Scientist: The site I'm looking at has a cysteine in a loop, next to greasy residues and not far from several arginines. The target is an HTH marR-type domain-containing protein, possibly just one domain of it, and the binder is a 92-residue minibinder. Here are the sequences we start from.

Target: MRFFRPHLAEHGLTEQQWRVIRLLHQHGELESGQLAPLACILPPSLCGVLARLEEAGLVCRRRDARDQRRSLVSLAAAGLACFESMRGQMEENYRLLEQRLGEDKVVLLHTLLHELKGLRP

Starting binder: SLINELMNTTLTLKGMSAEEAMDSMMILQEIVSDPEWGFTKKQRKGLQKEINDFIIVYDRYIDGDENVSEKDVVDQFKKSLLKFLRKLAKIN

Modelled complex:
Amino acid sequence: MRFFRPHLAEHGLTEQQWRVIRLLHQHGELESGQLAPLACILPPSLCGVLARLEEAGLVCRRRDARDQRRSLVSLAAAGLACFESMRGQMEENYRLLEQRLGEDKVVLLHTLLHELKGLRP
Amino acid sequence: SLINELMNTTLTLKGMSAEEAMDSMMILQEIVSDPEWGFTKKQRKGLQKEINDFIIVYDRYIDGDENVSEKDVVDQFKKSLLKFLRKLAKIN
Repeated sequence: MRFFRPHLAEHGLTEQQWRVIRLLHQHGELESGQLAPLACILPPSLCGVLARLEEAGLVCRRRDARDQRRSLVSLAAAGLACFESMRGQMEENYRLLEQRLGEDKVVLLHTLLHELKGLRP
Repeated sequence: SLINELMNTTLTLKGMSAEEAMDSMMILQEIVSDPEWGFTKKQRKGLQKEINDFIIVYDRYIDGDENVSEKDVVDQFKKSLLKFLRKLAKIN
């Protein structure tokens, strides 16, 4: 639904940037090669997404002390503040959508997908 | 089984948005990316392909390609999810 795009524009974020911010909040610091697939960002796009987030002060990048070839990405303080601001707006939008969709198979699908994720062998 | 239940839910799915489809694909990606699932390289590549096929269509839609509607995104999501689930079911 397009309910979330106006909030992204208010914060100057693309949807790809928002997905990265959410994942870094969820997982903490991640190696960039792990981050791209988790965010569903195809590899050619990742470098530009991360560069813009870093320019905006929303993420930090560092090299792994044990392997200087590995680039690690984490939320900066401003990135966390941005996440918290967006989360409140999105939770309200989800409540409104839930009221309209009710017995929607989408909610069931998400529940079942989370159950599948939790079954790890 | 949970996989059969997921397939049935997908086949009867109505009213999904493109954003909800992407959120669902991110859950699938968590599975593919989790080393505890123990996928071989070939298995991981096959599962990843189904997710990537969706991402390509989704990105065209978000980028404003007039030839890709929200319905096209959701149709690709259903196709990709069903193929993913069938591949996952064979990995036993």

Colleague: That cysteine is C40 of the target, with target L42 beside it. In the starting model, the binder's M22 and M26 on helix 2 and I55 on helix 3 all lie against C40. Helix 1 covers a greasy strip running through the target's L112 and L116, and binder D23 pairs with the oppositely charged R22. Keep in mind that the structures and the effects of every substitution are calculated from modelled interfaces; none of it has been measured at the bench.

Scientist: Start with helix 2 of the binder, E20W together with M22Y. Is that variant predicted to improve binding to the target?

Colleague: No, the prediction is a regression, and a large one. In the baseline, E20 rests on target V106 and its backbone hydrogen-bonds to H110, while M22 touches R19 and C40. With both substitutions in place, the model no longer settles on a reliable arrangement. Two bulky rings so close together may simply not fit, but the pair can't be separated. The start remains the baseline.

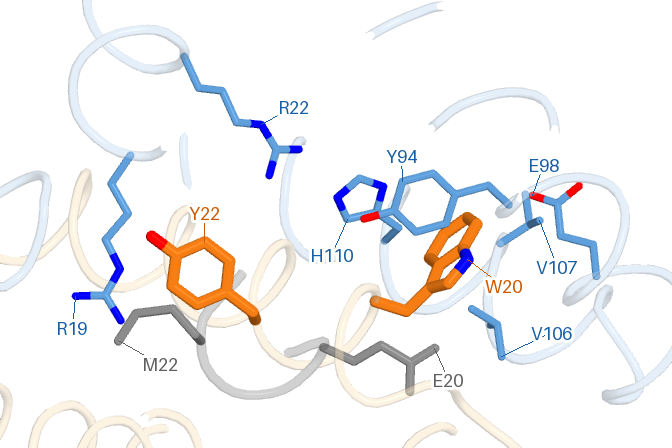
Close-up of E20W and M22Y, with the old side chains gray, the new ones orange and target residues R19, R22, Y94, E98, V106, V107 and H110 blue. The close-ups each come from a single predicted structure, whose polar contacts are dashed; the discussion ignores those that don't recur across predictions.

Scientist: Now the beginning of helix 1, L2Y. Does it confer better predicted recognition?

Colleague: No; predicted recognition is essentially unaffected. L2 lies against target L112, E115, L116 and L119. Y2 keeps all of those except L116 and adds a hydrogen bond to E115, while binder I27 loses its contact with K117. The polar gain probably offsets the lost greasy contact. The baseline stays as it is.

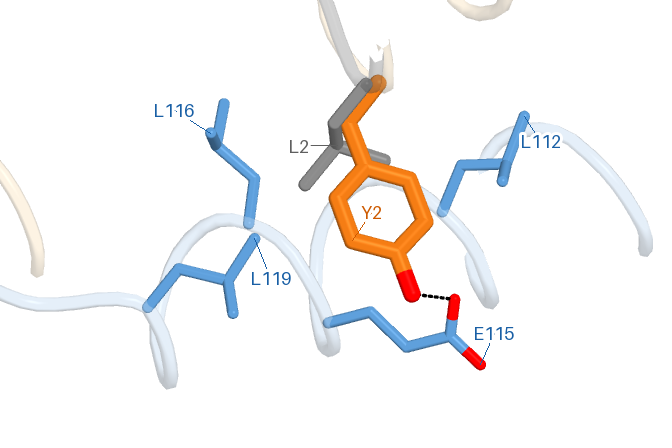
Close-up of L2Y beside target residues L112, E115, L116 and L119.

Scientist: I need a binder at least as good as the baseline. Does E19D with S33D, both on helix 2, clear that bar in the predictions?

Colleague: No, it falls far short. E19 touches target M1 and S33 touches L38, both modest contacts, yet the double variant has no dependable modelled placement. Aspartate is shorter than glutamate, and at 33 it puts a charge near a leucine; either could contribute, and this step can't say which. Neither substitution is kept.

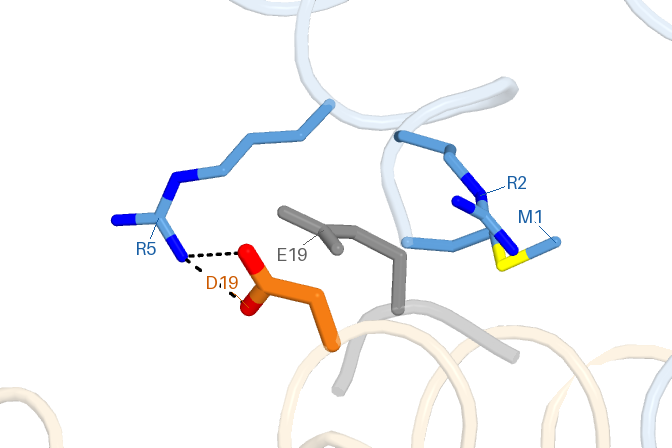
Close-up of E19D near target residues M1, R2 and R5.

Scientist: Further along helix 2, I27F. Is it an improvement in predicted binding?

Colleague: No, a plain regression. I27 sits against target L113, H114 and K117. F27 holds on to L113 and H114 but loses K117, and the backbone hydrogen bond from binder E20 to H110 disappears as well. The larger ring probably fits this spot less neatly than isoleucine. I27 stays in the baseline.

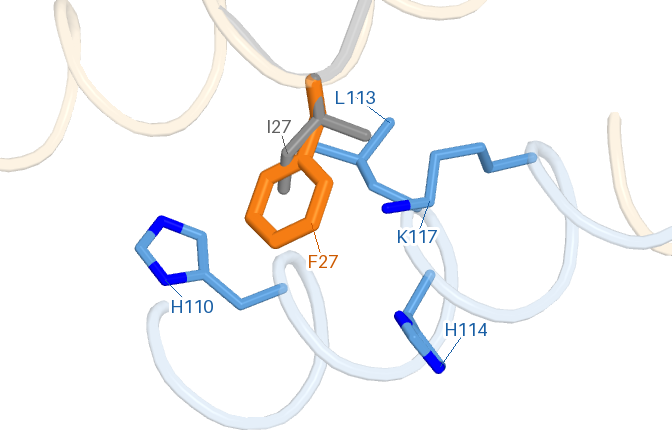
Close-up of I27F with target residues H110, L113, H114 and K117.

Scientist: Back to position 19, this time E19H, with S24G on the same helix. Does the pair improve predicted recognition?

Colleague: No; it comes out about level. H19 gives up M1 but hydrogen-bonds to target R5 and E15 and lies against R5. At 24, serine's hydrogen bond to H110 is gone, and glycine leaves only faint contact with H110 and L113. A gain at one position may be hiding a loss at the other. The baseline doesn't change.

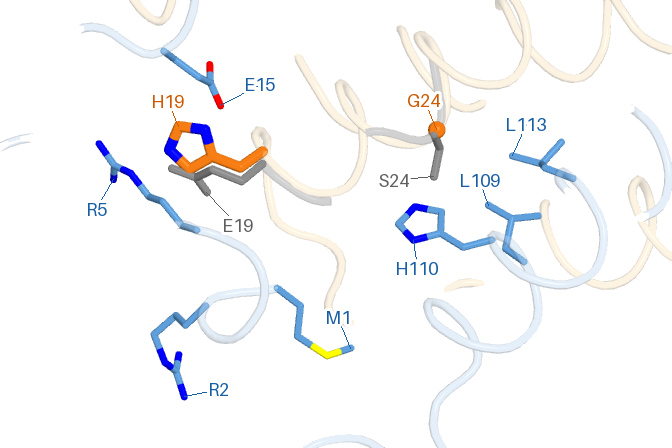
Close-up of E19H and S24G with target residues M1, R2, R5, E15, L109, H110 and L113.

Scientist: On helix 1, T9V. Is it predicted to be at least as good as the baseline?

Colleague: Yes, it roughly matches it, without surpassing it. T9 touches target K105, L108 and L109; V9 keeps the two leucines, and binder T12 takes up the contact with K105. Valine and threonine are close in size, which likely explains the small effect. T9 is retained.

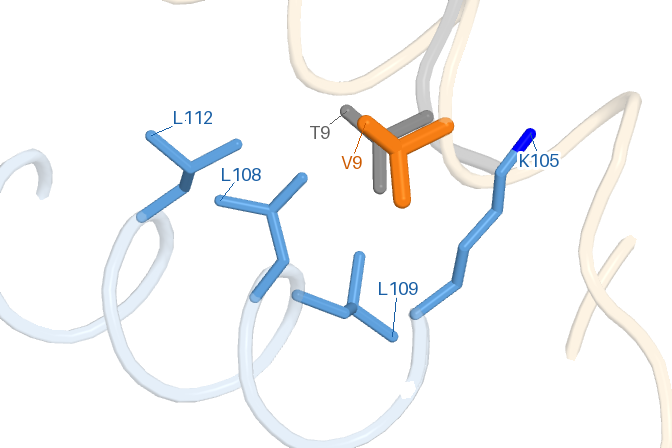
Close-up of T9V with target residues K105, L108, L109 and L112.

Scientist: Next, L2I on helix 1 with F77E on helix 4. Does the model show better binding?

Colleague: No; predicted binding is neither better nor worse. I2 keeps all four of leucine's partners: L112, E115, L116 and L119. E77 has only a faint hold on target L109, where F77 sat firmly. Binder I27 trades K117 for H110. F77 is perhaps a minor contributor, since its contact is with a single residue. The baseline is unchanged.

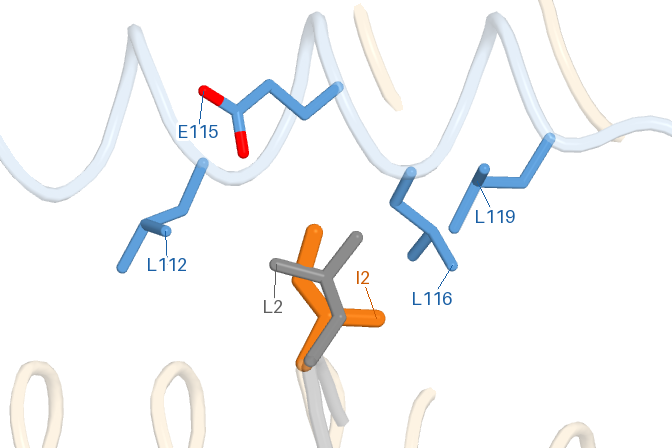
Close-up of L2I with target residues L112, E115, L116 and L119.

Scientist: Position 19 once more, now alone: E19F. Does it confer improved predicted recognition?

Colleague: Yes, predicted recognition improves. E19 touched only M1 of the target, whereas F19 lies against R5 and E15. A broad nonpolar ring probably covers more of this surface than the acid did. E19F is carried forward, so the baseline now has F19.

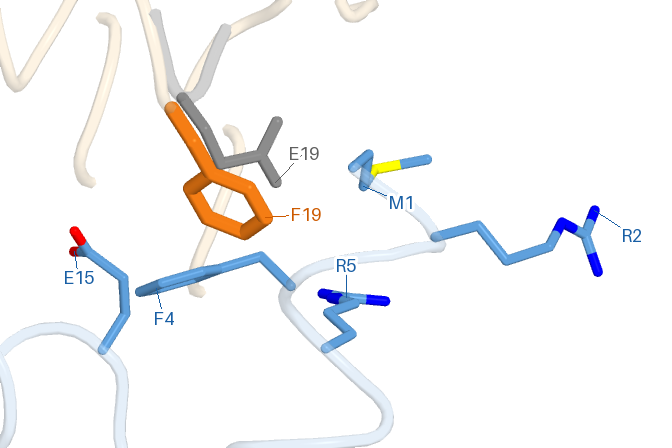
Close-up of E19F with target residues M1, R2, F4, R5 and E15.

Scientist: With F19 in place, consider S33M on helix 2 and Y58H on helix 3. Is the pair predicted to match the baseline?

Colleague: Yes, about level, but no better. M33 makes real contact with target Q34, P37 and L38, where S33 had only a light touch on P37 and L38. Meanwhile H58 loses tyrosine's hydrogen bond to E15 and keeps only weak contact with E15 and R19. The longer side chain's gain may be paying for the lost polar contact. Neither substitution is adopted.

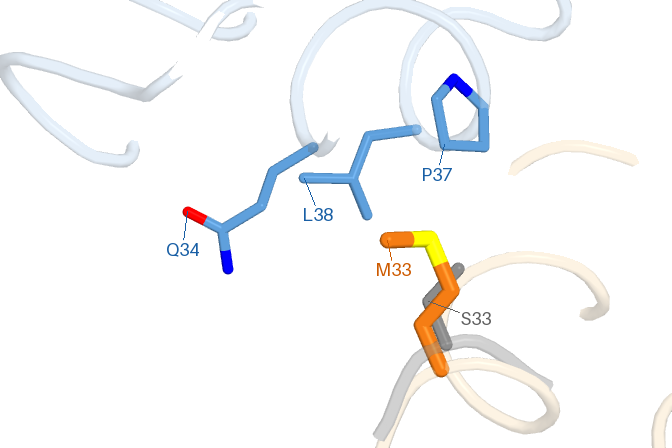
Close-up of S33M with target residues Q34, P37 and L38.

Scientist: Now S17L, in the loop between helices 1 and 2, with G46S on helix 3. An improvement in predicted binding?

Colleague: Yes, an improvement. S17 has no lasting contact with the target in this baseline, while L17 settles on target F3. Position 46 touches nothing on the target before or after. There is some reshuffling: F19 lets go of R5 and E15, Q29 of C40, and E30 gains L38. A greasy leucine meeting a phenylalanine is a likely reason, though G46S was never tested separately. Both join the baseline.

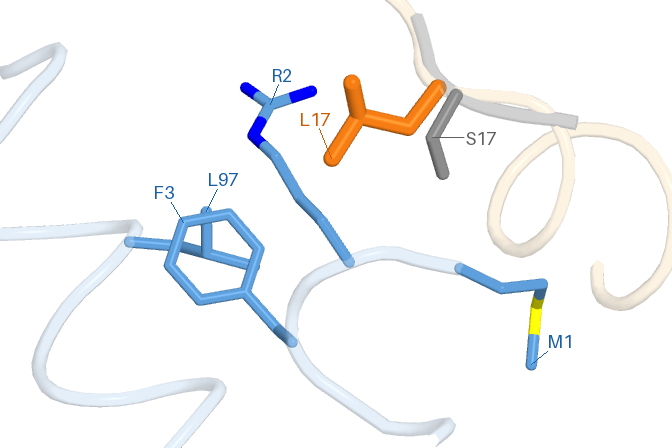
Close-up of S17L with target residues M1, R2, F3 and L97.

Scientist: Two more on helix 2: S24H and M26D. Do they confer better predicted recognition?

Colleague: No, it worsens severely. S24 hydrogen-bonds to target H110, and M26 nestles against R19, L23 and C40. With both changed, the model finds no reliable pose. Swapping a greasy methionine for a charged aspartate next to L23 and C40 is a plausible cause, but S24H came along too. Both are dropped.

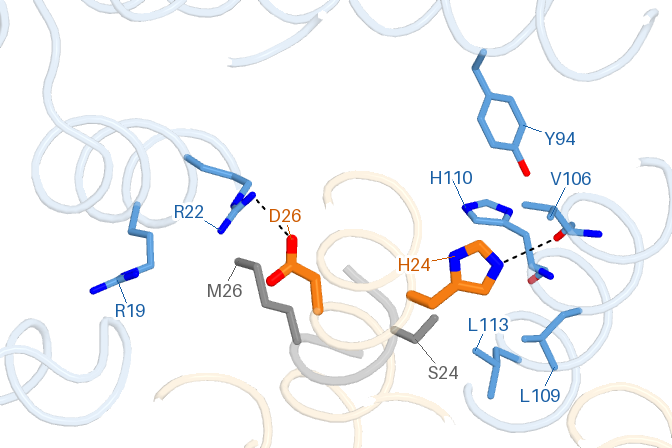
Close-up of S24H and M26D with target residues R19, R22, Y94, V106, L109, H110 and L113.

Scientist: Q29N on helix 2 and W37V in the loop after it. At least as good as the baseline, by prediction?

Colleague: No, it falls far short, even though the contacts can still be read. N29 touches target P37 and C40 and hydrogen-bonds to the backbone of P37, but loses L38. V37 keeps P121 and loses L116 and L119. Valine is much smaller than tryptophan, so the lost coverage may matter most; the step doesn't isolate it. The baseline keeps Q29 and W37.

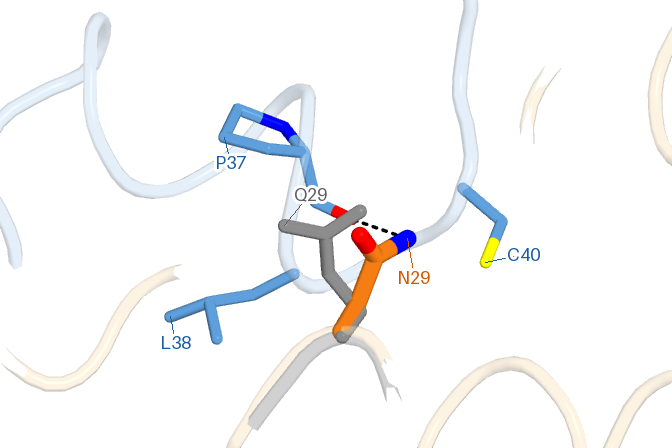
Close-up of Q29N with target residues P37, L38 and C40.

Scientist: What about F19Y with I31V, both on helix 2? Is this variant predicted to bind better?

Colleague: No; it is neither better nor worse. In the current baseline F19 lies against target F4, Y94 and L97; Y19 keeps F4 and picks up M1 and E15 instead of the other two. V31 keeps isoleucine's partners, L116 and K117. Binder E5 loses L112. Both replacements are close in size to the originals, which fits the small effect. F19 and I31 stay.

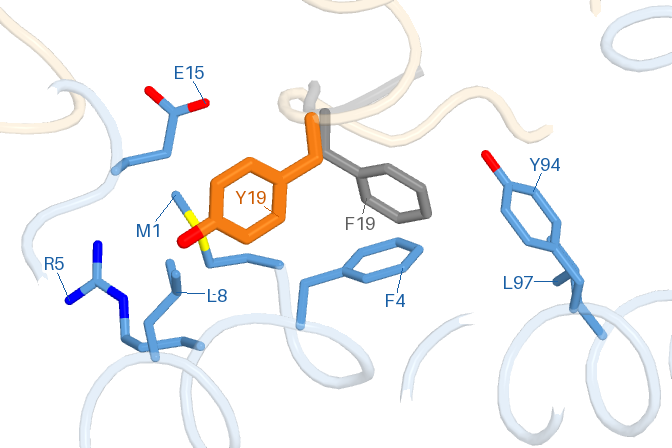
Close-up of F19Y with target residues M1, F4, R5, L8, E15, Y94 and L97.

Scientist: Now the cysteine loop itself, approached from helix 3: I55D. Does it improve predicted recognition?

Colleague: No, predicted recognition worsens drastically. I55 sits on target C40 and L42, and with D55 there is no trustworthy pose at all. A charged side chain in place of a greasy one probably suits this patch badly, and here a single substitution carries the whole effect. I55 remains.

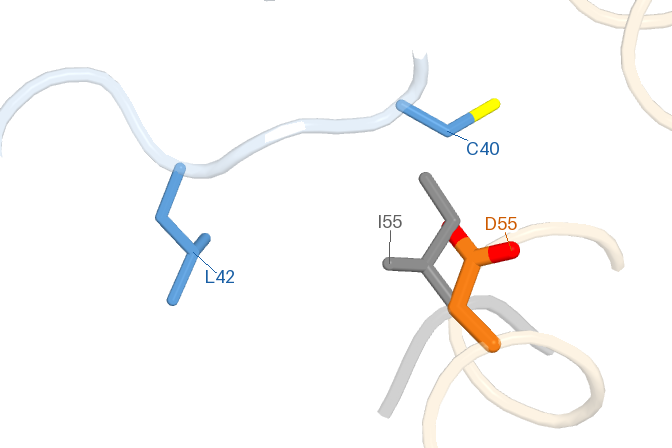
Close-up of I55D with target residues C40 and L42.

Scientist: M16R, in the loop after helix 1. Does it clear the bar set by the baseline?

Colleague: No, the prediction falls short, by a plain margin. M16 rests on target V106. R16 ends up near target R2, and two positive charges repel, which is the likely problem. L17 gains V106 and F19 gains R5, but those contacts don't rescue it. M16 is kept.

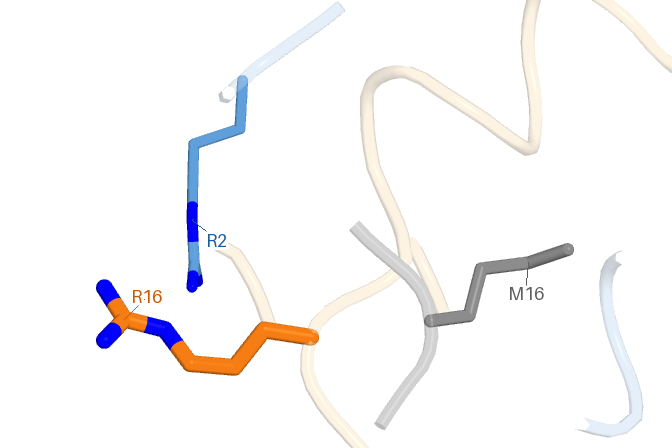
Close-up of M16R near target residue R2, with the old binder laid onto the new pose.

Scientist: In the loop before W37, E36A. Is it an improvement in predicted binding?

Colleague: No; it is neither better nor worse. E36 lies against target R120, and A36 still does. Since the contact survives losing the acid, the charge probably adds little here. The baseline keeps E36.

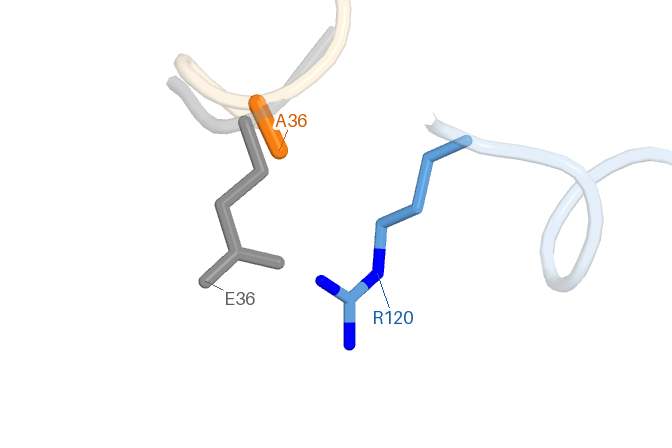
Close-up of E36A with target residue R120.

Scientist: Position 24 again, with its neighbour: S24R and M25A on helix 2. Better predicted recognition?

Colleague: Yes, recognition is predicted to improve. S24 made one hydrogen bond, to target H110. R24 hydrogen-bonds to the backbone of V106 and lies along V106, L109, H110 and L113. Position 25 only grazes C40, before and after, and F19 gains F3. Arginine's longer side chain probably covers more of the target, though M25A can't be excluded as a contributor. Both are carried forward.

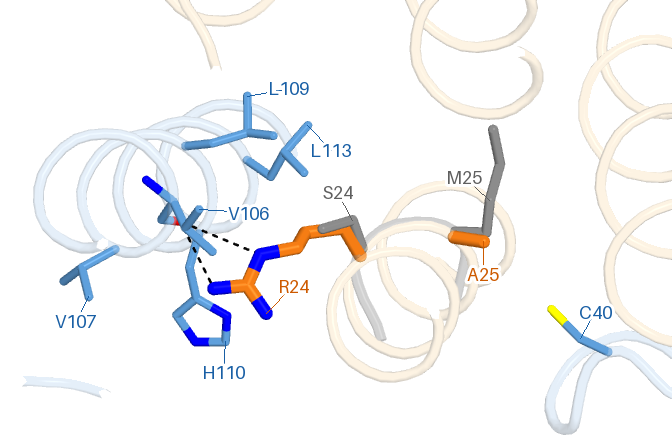
Close-up of S24R and M25A with target residues C40, V106, V107, L109, H110 and L113.

Scientist: On helix 3, Y61S. Does it at least hold level with the new baseline?

Colleague: Yes, it is predicted to match it, no more. Y61 only grazes target M1, and S61 has no lasting contact. Elsewhere, T12 gains a hydrogen bond to K105 and E20 a salt bridge with R100. With so little contact to lose, a small effect is unsurprising. Y61 stays.

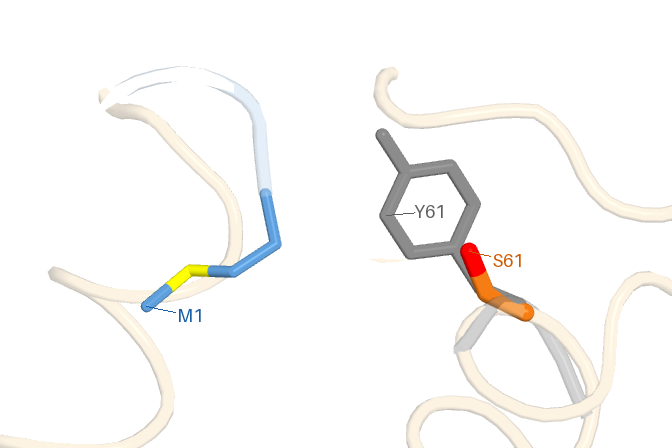
Close-up of Y61S near target residue M1.

Scientist: T9W on helix 1, with K14E in the loop after it. Is this variant predicted to improve binding?

Colleague: No, a plain regression. T9 touches target L108 and L109; W9 keeps L108, gains K105 and loses L109. Position 14 grazes G102 and V106 either way. Nearby, I27 loses K117 and F77 loses L109, while W37 gains K117. The bulky tryptophan may be disturbing its neighbours, but K14E also reverses a charge, so the cause stays open. The baseline stands.

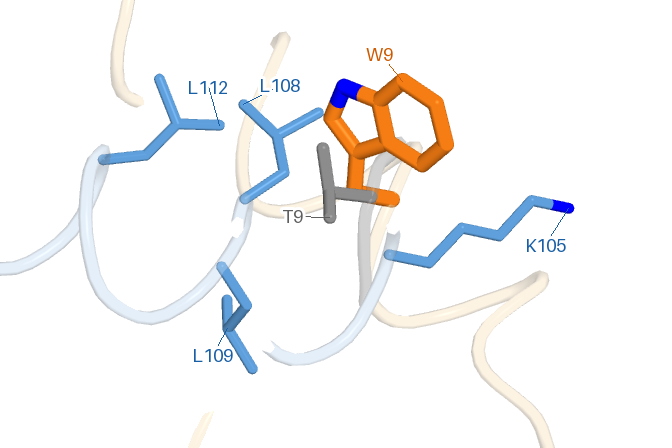
Close-up of T9W with target residues K105, L108, L109 and L112.

Scientist: So which design comes out on top?

Colleague: The one carrying S17L, E19F, S24R, M25A and G46S. It is predicted to be far better than the start, with a confident modelled interface.

Final binder: SLINELMNTTLTLKGMLAFEAMDRAMILQEIVSDPEWGFTKKQRKSLQKEINDFIIVYDRYIDGDENVSEKDVVDQFKKSLLKFLRKLAKIN

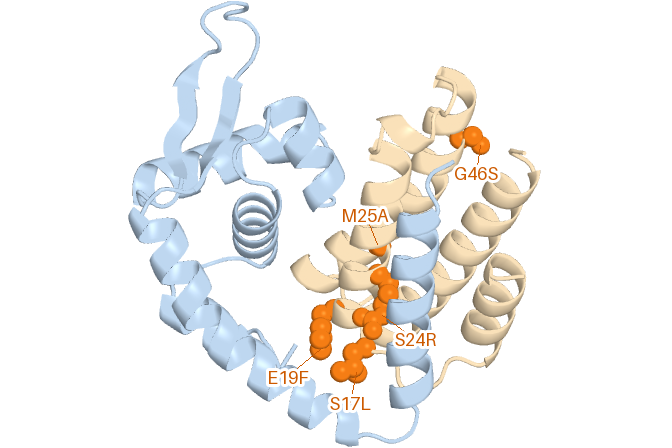
The whole final complex, with the target pale blue, the binder pale orange and the side chains that differ from the start shown as orange spheres.

Scientist: What does this target want from a binder, then?

Colleague: Going by the predictions, a greasy hold on the C40 and L42 loop first. I55 is the clearest case, because an aspartate there ruins the model on its own. M22 and M26 touch C40 too, and both steps that changed them fail badly, though always with a partner substitution.

At position 19, facing the target's first residues and the L97 region, the predictions favor a large nonpolar ring. Phenylalanine beats glutamate, and tyrosine holds level when paired with I31V. Leucine at 17 appears to extend that patch onto F3, with G46S as an untested companion.

At 24, a long side chain that can both hydrogen-bond and lie along V106 to L113 looks best, with the reservation about M25A. At 27, isoleucine is favored over phenylalanine. W37 is worth keeping over L116 and P121, although its one test also changed Q29.

Position 2 is forgiving, accepting leucine, isoleucine or tyrosine, and position 9 takes threonine or valine, while tryptophan there came with a loss. E36 and Y61 look replaceable.

As for what to avoid: don't put a positive charge at 16, near the target's R2, and be wary of aspartate in the greasy parts of the interface. Every step that introduces one does very badly, though only I55D shows it alone. All of this remains a set of predictions until someone measures binding.